A phenylalanine on one of the target's helices, with a tyrosine beside it and a histidine one turn away, marked the site for a 79-residue minibinder. The target was an Activator of Hsp90 ATPase 1 family protein from Actinomycetes, possibly a single domain of it.

Target sequence: MTEQGSSIVQDFEQSPERVFEAVTAVRGWWSKNITGGTAAAGDEFEYDVPGGVHHCRIRVVEVVPNQLVTWLVLDNTFNFVEDQEEWNDTEIRFEISRRDDGRTELRFTHVGLVPEFECYDICHQSWGFYVGHSLRKLITTGQGLPNEVTDGVDVIGGRVEAFAG

Starting binder: GDEEFLEVLYEMMKEQWPDYDEEEIEEFYDENVDMFLELRRLLEENGIDPKEIFEELFKNYNPGDLPPIIVTVMKILKR

A model of the two together, with the target as the first chain:
């Protein structure tokens, strides 16, 4: 089966269990400010970058321990593209398997996030950082690089308007 | 010029993100050079010091969130 969408494949010396635990600990690699449950089928969580930049609500729809985590995007808005709802009804899959050489493979796929989407280049780059670097660092060192977005968004917006006025 | 400004930004990123590998910073930098220069141009056209804005952006956002934030700021400047 060919799955179309933004994808990232990585290998780890760490076990499938370690990789699975890190994937489900979304506050450890994507955002400290995520609200809701991120680990069990049926959980829902929200990701928000203040100022209307990005907000999404996601349901964890499938969990096979140490093998698979699937998210369904329920609602999404972006302020940096005209089609703000391109993520809606797309799936995000984390597939974990053992390679012949004993290493663990993690295959990330944002199914439905295709190059024809207005947001593709930006979203693919963002996943490159969060999945390719932050999640990897969480798995390999125990410490990821999740965002911790605070009042800074409003301050920057206010500064730009004040300077421009 | 452009090259000197971009060198300043690269050093800001290294200073602001000491926990990031240099390869992570280089990847982000290389992917976004054109956007950095466009934001600089818009800021200067509006009488705003680009260095102040970029310092604040790097202080408050990870590379994963910066591109959409920068696009948002550029939209505000174009109004």
């Amino acid at each position: 089966m060919t799955e179309q969408g933004s994808s990232i494949v990585q290998d780890f010396e760490q076990s499938p269990e370690r990789v699975f635990e890190a994937v489900t600990a979304v506050r450890g690699w994507w955002s400290k400010n995520i609200t809701g449950g991120t680990a069990a089928a049926g959980d829902e969580f929200e990701y928000d970058v203040p100022g209307g930049v990005h907000h999404c609500r996601i349901r964890v729809v499938e969990v096979v321990p140490n093998q698979l985590v699937t998210w369904l995007v329920l609602d999404n808005t972006f302020n940096f593209v005209e089609d703000q709802e391109e993520w809606n009804d797309t799936e995000i899959r984390f597939e974990i398997s053992r390679r012949d050489d004993g290493r663990t493979e993690l295959r990330f796929t944002h199914v439905g996030l295709v190059p024809e989407f207005e947001c593709y280049d930006i979203c693919h780059q963002s996943w490159g950082f969060y999945v390719g670097h932050s999640l990897r660092k969480l798995i390999t060192t125990g410490q990821g690089l999740p965002n911790e977005v605070t009042d800074g968004v409003d301050v920057i917006g206010g500064r730009v308007e004040a300077f421009a006025g | 010029g452009d090259e000197e400004f971009l060198e300043v930004l690269y050093e800001m990123m290294k200073e602001q993100w000491p926990d990031y590998d240099e390869e992570e910073i280089e990847e982000f930098y290389d992917e976004n050079v054109d956007m950095f220069l466009e934001l600089r141009r818009l800021l200067e056209e509006n009488g705003i010091d680009p260095k102040e804005i970029f310092e604040e952006l790097f202080k408050n956002y990870n590379p994963g969130d910066l591109p959409p934030i920068i696009v948002t700021v550029m939209k505000i400047l174009k109004r």

That phenylalanine, F129, met binder residues Y20, N62 and P63, while the binder's fourth helix lay against target V53, F80 and I122. Structures and outcomes were all computed rather than measured, each effect coming from a comparison of predicted interfaces. Every variant made one or more swaps in the incumbent, the best binder so far.

## Variant 1: I76E

Binder I76, in helix 4, rested against target V160. With glutamate there, the design was about as likely to bind, by the model, and the incumbent stayed. E76 only grazed target G157, so the original hydrophobic contact seemed dispensable.

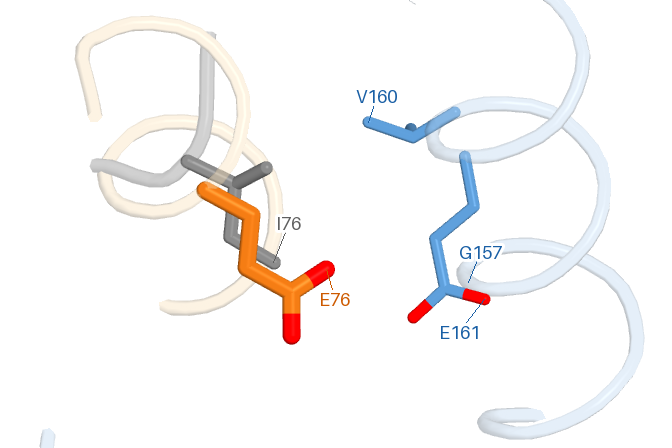
I76E near target G157, V160 and E161, with the old side chain gray, the new one orange and target residues blue. The close-ups each come from a single predicted structure, whose polar contacts are dashed; the discussion ignores those that don't recur across predictions.

## Variant 2: K75L

Binder K75, also in helix 4, hydrogen-bonded to the backbone of target N79. Leucine was expected to leave affinity essentially unchanged and was not kept. It could not make that bond and merely brushed target N79 and F80, suggesting that the bond contributed little.

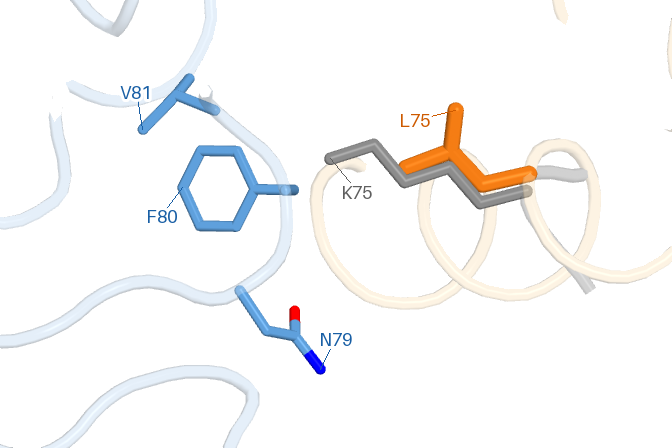
K75L beside target N79, F80 and V81.

## Variant 3: I53K+N62M+K75E

Binder I53, in helix 3, had no steady partner, and K75 bonded to target N79. The binder's loop residue N62 lay against target F129 and N147 and hydrogen-bonded to the backbone of L145.

This combination was far less likely to bind, by the model, which found no reliable placement for it. Methionine lacks asparagine's hydrogen-bonding amide, and E75 might have been repelled by target E82, but no swap could be singled out.

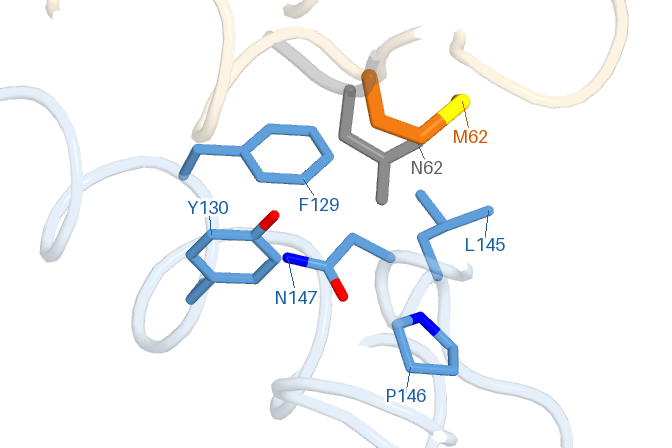
N62M laid onto the earlier pose, among target F129, Y130, L145, P146 and N147.

## Variant 4: I53T+P67L+K75R

Binder I53 lacked a steady contact, P67 in helix 4 touched target I122, and K75 bonded to the N79 backbone. These swaps were expected to enhance affinity, and the variant became the incumbent.

L67 reached target Q125 as well as I122, R75 kept the backbone bond, and T53 skimmed target R159. Leucine's longer nonpolar side chain may have covered the target helix better, though the credit belonged to the set.

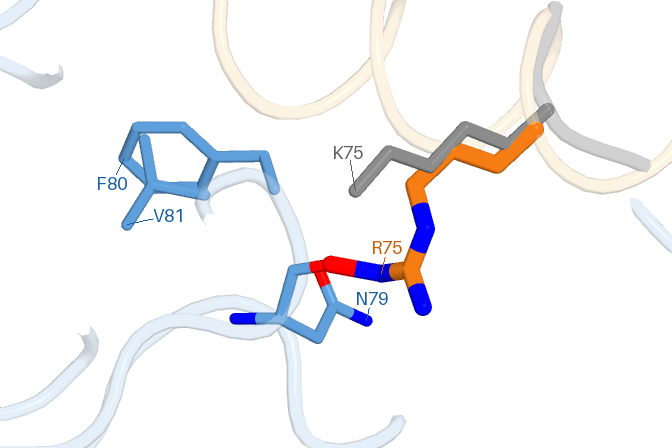
K75R next to target N79, F80 and V81.

## Variant 5: Y20V+E31R+N60K+V71A

Binder Y20, in a loop, now lay on target F129 and H133, and E31 in helix 2 touched Q125. N60 in helix 3 had no steady partner, while V71 in helix 4 met target F80. By the model, the variant was more likely to bind, so all four swaps were carried forward.

R31 added a salt bridge to target D121, and K60 contacted V155 and bonded to the G152 backbone. The smaller V20 and A71 still reached F129 and F80, respectively. Positive charge plausibly suited this acidic target, although neither basic swap was tested alone.

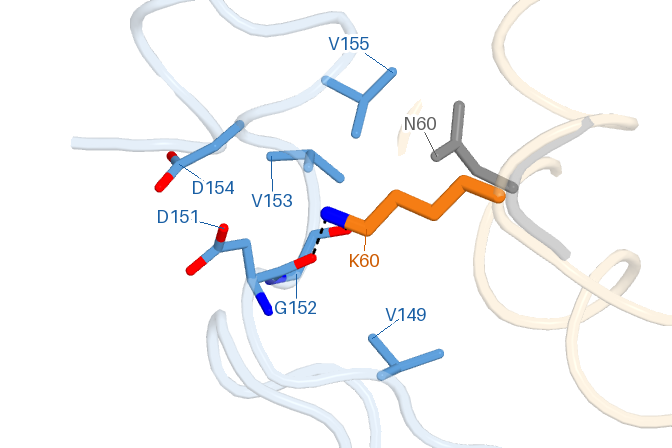
N60K along target V149, D151, G152, V153, D154 and V155.

## Variant 6: E24N+K60V+N62L

Binder E24, in helix 2, leaned on target H133, and K60 engaged G152 and V155. N62 touched target F129 and Y130, hydrogen-bonding to the latter. The swaps were expected to reduce affinity sharply and were dropped.

The binder shifted, leaving N24 and L62 without steady partners and breaking the bridge from R31 to target D121. V60 made a backbone hydrogen bond to target R159. Both nonpolar replacements of N62 had now accompanied large losses, hinting that its amide mattered.

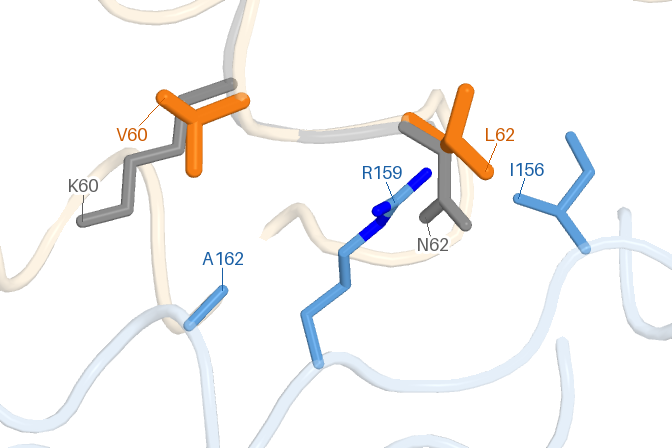
N62L and K60V, with the old binder laid onto the new pose, and target I156, R159 and A162.

## Variant 7: G64S+L67F+I76Y

The binder's loop residue G64 hydrogen-bonded through its backbone to target S126. L67 covered target I122 and Q125, and I76 met V160 and F163. Binding became much less likely, by the model, and the incumbent stood.

No dependable pose emerged. All three swaps added bulk, so crowding was a possible cause, especially where glycine brought the backbone close to the target.

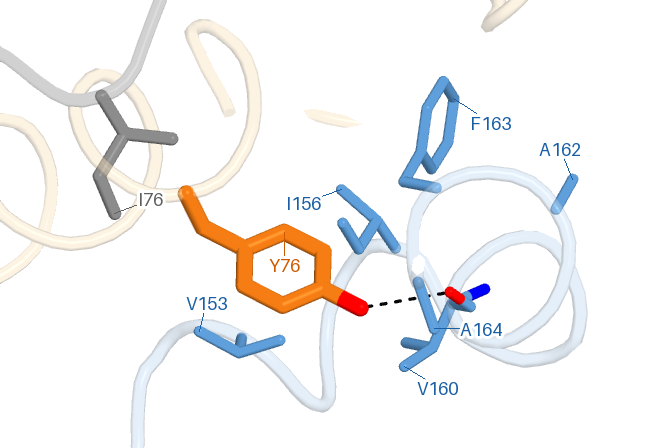
I76Y with target V153, I156, V160, A162, F163 and A164.

## Variant 8: E52I+G64P+A71Y

Binder E52, in helix 3, grazed target R159, G64 bonded to S126, and A71 touched F80. A reduction in affinity was expected from this trio, which was set aside.

P64 pressed against target S126, F129 and Y130 but lost the hydrogen bond, as proline has no backbone NH. Y71 met target I122 instead of F80, and I52 had no steady contact. The added packing perhaps failed to repay what it displaced.

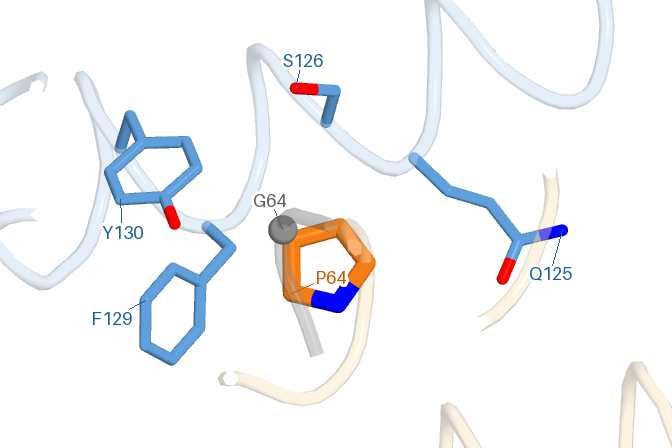
G64P facing target Q125, S126, F129 and Y130.

## Variant 9: N32Q+E56M+G64I+R75I

Binder N32, in helix 2, hydrogen-bonded to target Q125, and E56 in helix 3 lay along V155 and I156. G64 bonded to target S126, while R75 now rested on F80 and formed a salt bridge with E82.

The model judged this variant far less likely to bind and could not place it reliably. Several polar contacts were put at risk together. Still, every replacement of G64 had come in a losing variant, consistent with a need for glycine's small size or flexibility.

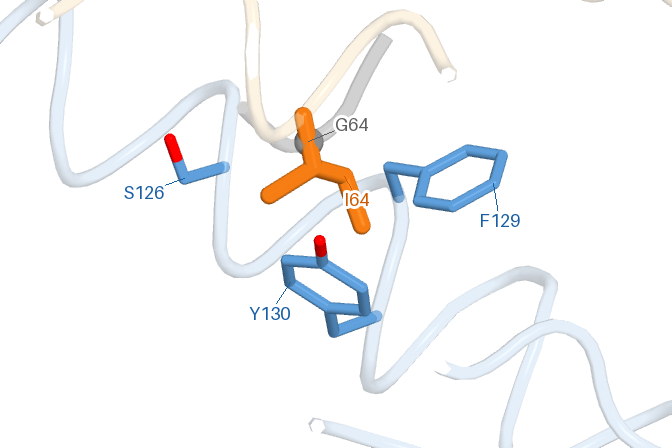
G64I laid onto the earlier pose, by target S126, F129 and Y130.

## Variant 10: I48E

Binder I48, in the loop before helix 3, made only glancing contact with target R159. Glutamate was expected to reduce affinity greatly and was discarded.

Despite the opposite charge nearby, no credible pose appeared. The contacts did not explain this; I48 may have supported the binder's own fold.

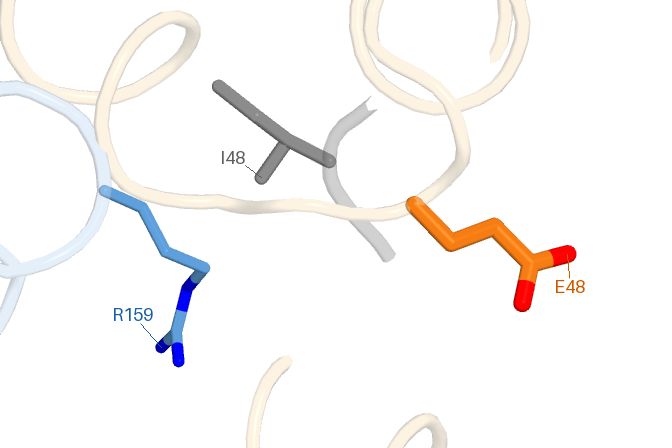
I48E laid onto the earlier pose, near target R159.

## Variant 11: E24F

Binder E24 touched only target H133. Phenylalanine made the design more likely to bind, by the model, and this variant became the incumbent.

F24 spread over target G128, F129 and H133, and binder D21 gained a backbone hydrogen bond to H133 and a salt bridge with K137. The ring probably suited the space left by the target's glycine, with two aromatic neighbours to lean on. Here the gain belonged to a single swap.

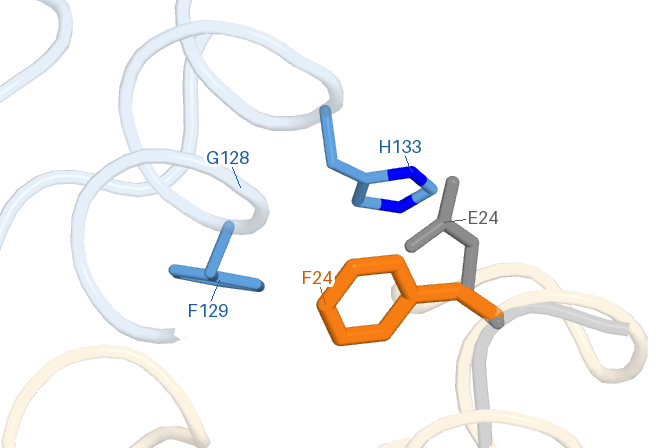
E24F against target G128, F129 and H133.

## Variant 12: P68A

Binder P68, early in helix 4, sat against target F80 and I122. Expected affinity hardly moved with alanine, so proline stayed. A68 kept F80 but lost I122, perhaps tolerable because binder L67 also covered that residue.

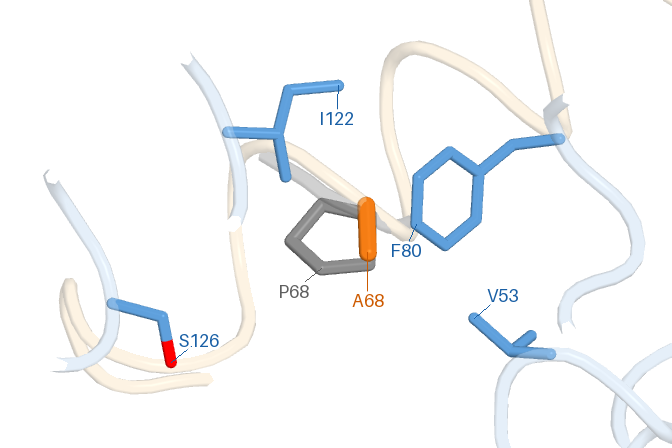
P68A among target V53, F80, I122 and S126.

## Variant 13: E56A+T72S+I76E

Binder E56 touched target V155, and I76 now touched I156. T72, in helix 4, met target V53 and N79 and hydrogen-bonded to N79. The variant was neither more nor less likely to bind, by the model, and was not adopted.

A56 lost its contact, while E76 still reached I156. S72 retained V53 and the bond to N79, presumably because serine preserves the hydroxyl.

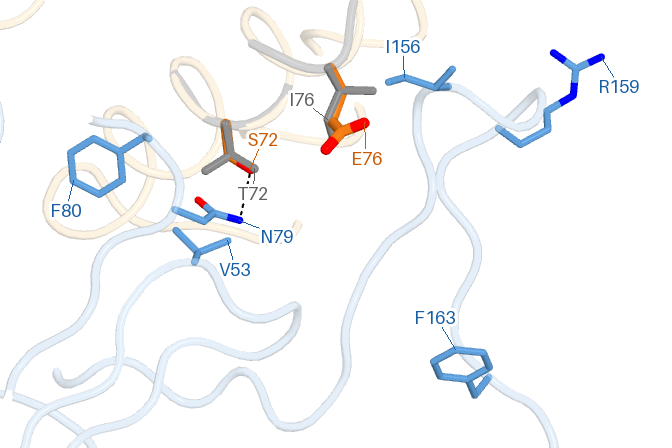
T72S and I76E with target V53, N79, F80, I156, R159 and F163.

## Variant 14: I48W

Binder I48 still just brushed target R159. With tryptophan, a steep fall in affinity was expected, and the incumbent remained.

Again the model found no trustworthy pose. With both a charged and a bulky replacement faring badly, a snug structural role for isoleucine seemed plausible, though target contacts could not establish it.

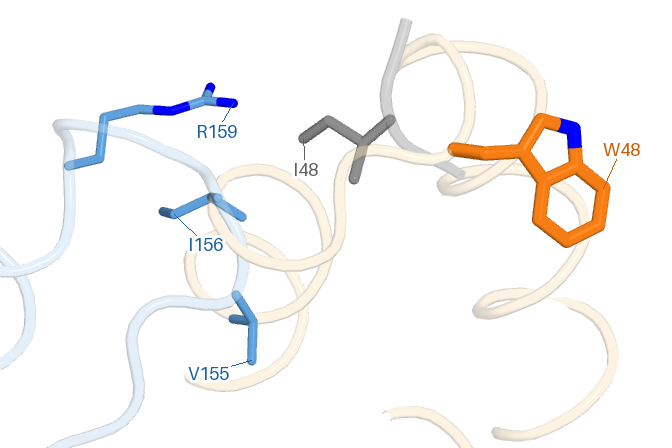
I48W laid onto the earlier pose, near target V155, I156 and R159.

## Variant 15: E56D+L57K+K60W

In binder helix 3, E56 touched target V155 and L57 had no steady partner. K60 lay on target V149, formed a salt bridge with D151 and bonded to the G152 backbone. The swaps had no clear effect on expected affinity and were not retained.

D56 sat near the like charge of target D154, K57 bonded to that residue's backbone, and W60 rested on target T150. The new contacts may have offset the losses, or this region may simply have been forgiving.

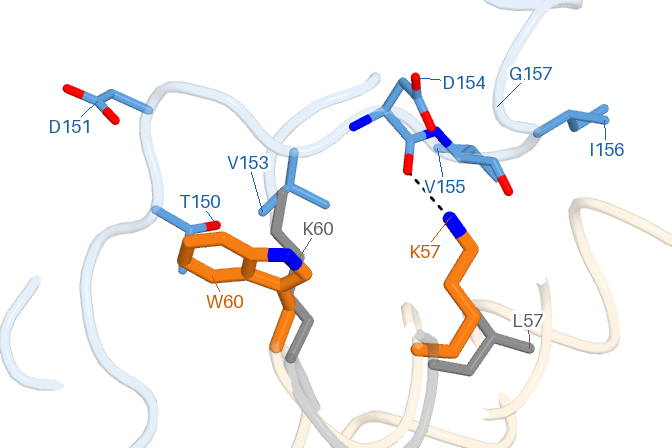
K60W and L57K beside target T150, D151, V153, D154, V155, I156 and G157.

## What the predictions favored

Variant 11 was the best overall, carrying Y20V+E24F+E31R+I53T+N60K+P67L+V71A+K75R. Its modelled interface was confident, and it was far more likely to bind than the starting design, by the model.

Final binder: GDEEFLEVLYEMMKEQWPDVDEEFIEEFYDRNVDMFLELRRLLEENGIDPKETFEELFKKYNPGDLLPIIATVMRILKR

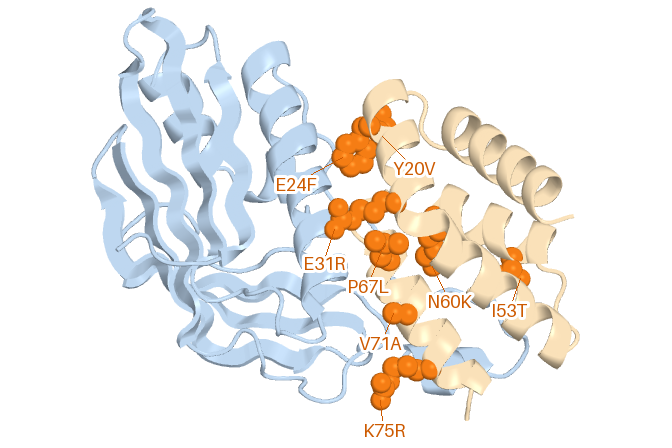
The final complex, with the target pale blue, the binder pale orange and side chains that differ from the start as orange spheres.

The predictions favored an aromatic ring at binder position 24, over target G128, F129 and H133, the only gain traced to one swap. They also favored the binder's polar loop and helix start: N62 bonding to target Y130 and L145, G64 to S126, and the never-varied D65 to Y47, Y130 and N147.

Nonpolar binder residues covered target I122 and F80, with leucine at 67 and small side chains at 68 and 71, while a hydroxyl at 72 bonded to N79. Basic binder residues at 31, 60 and 75 paired with target D121, D151 and E82, though each arrived in a group and the last two appeared replaceable. Binder positions 56 and 76 tolerated some change.

The predictions argued most directly against putting charge or bulk in place of binder I48. On the evidence of combined swaps, they also disfavored a nonpolar residue at 62 and any side chain at 64.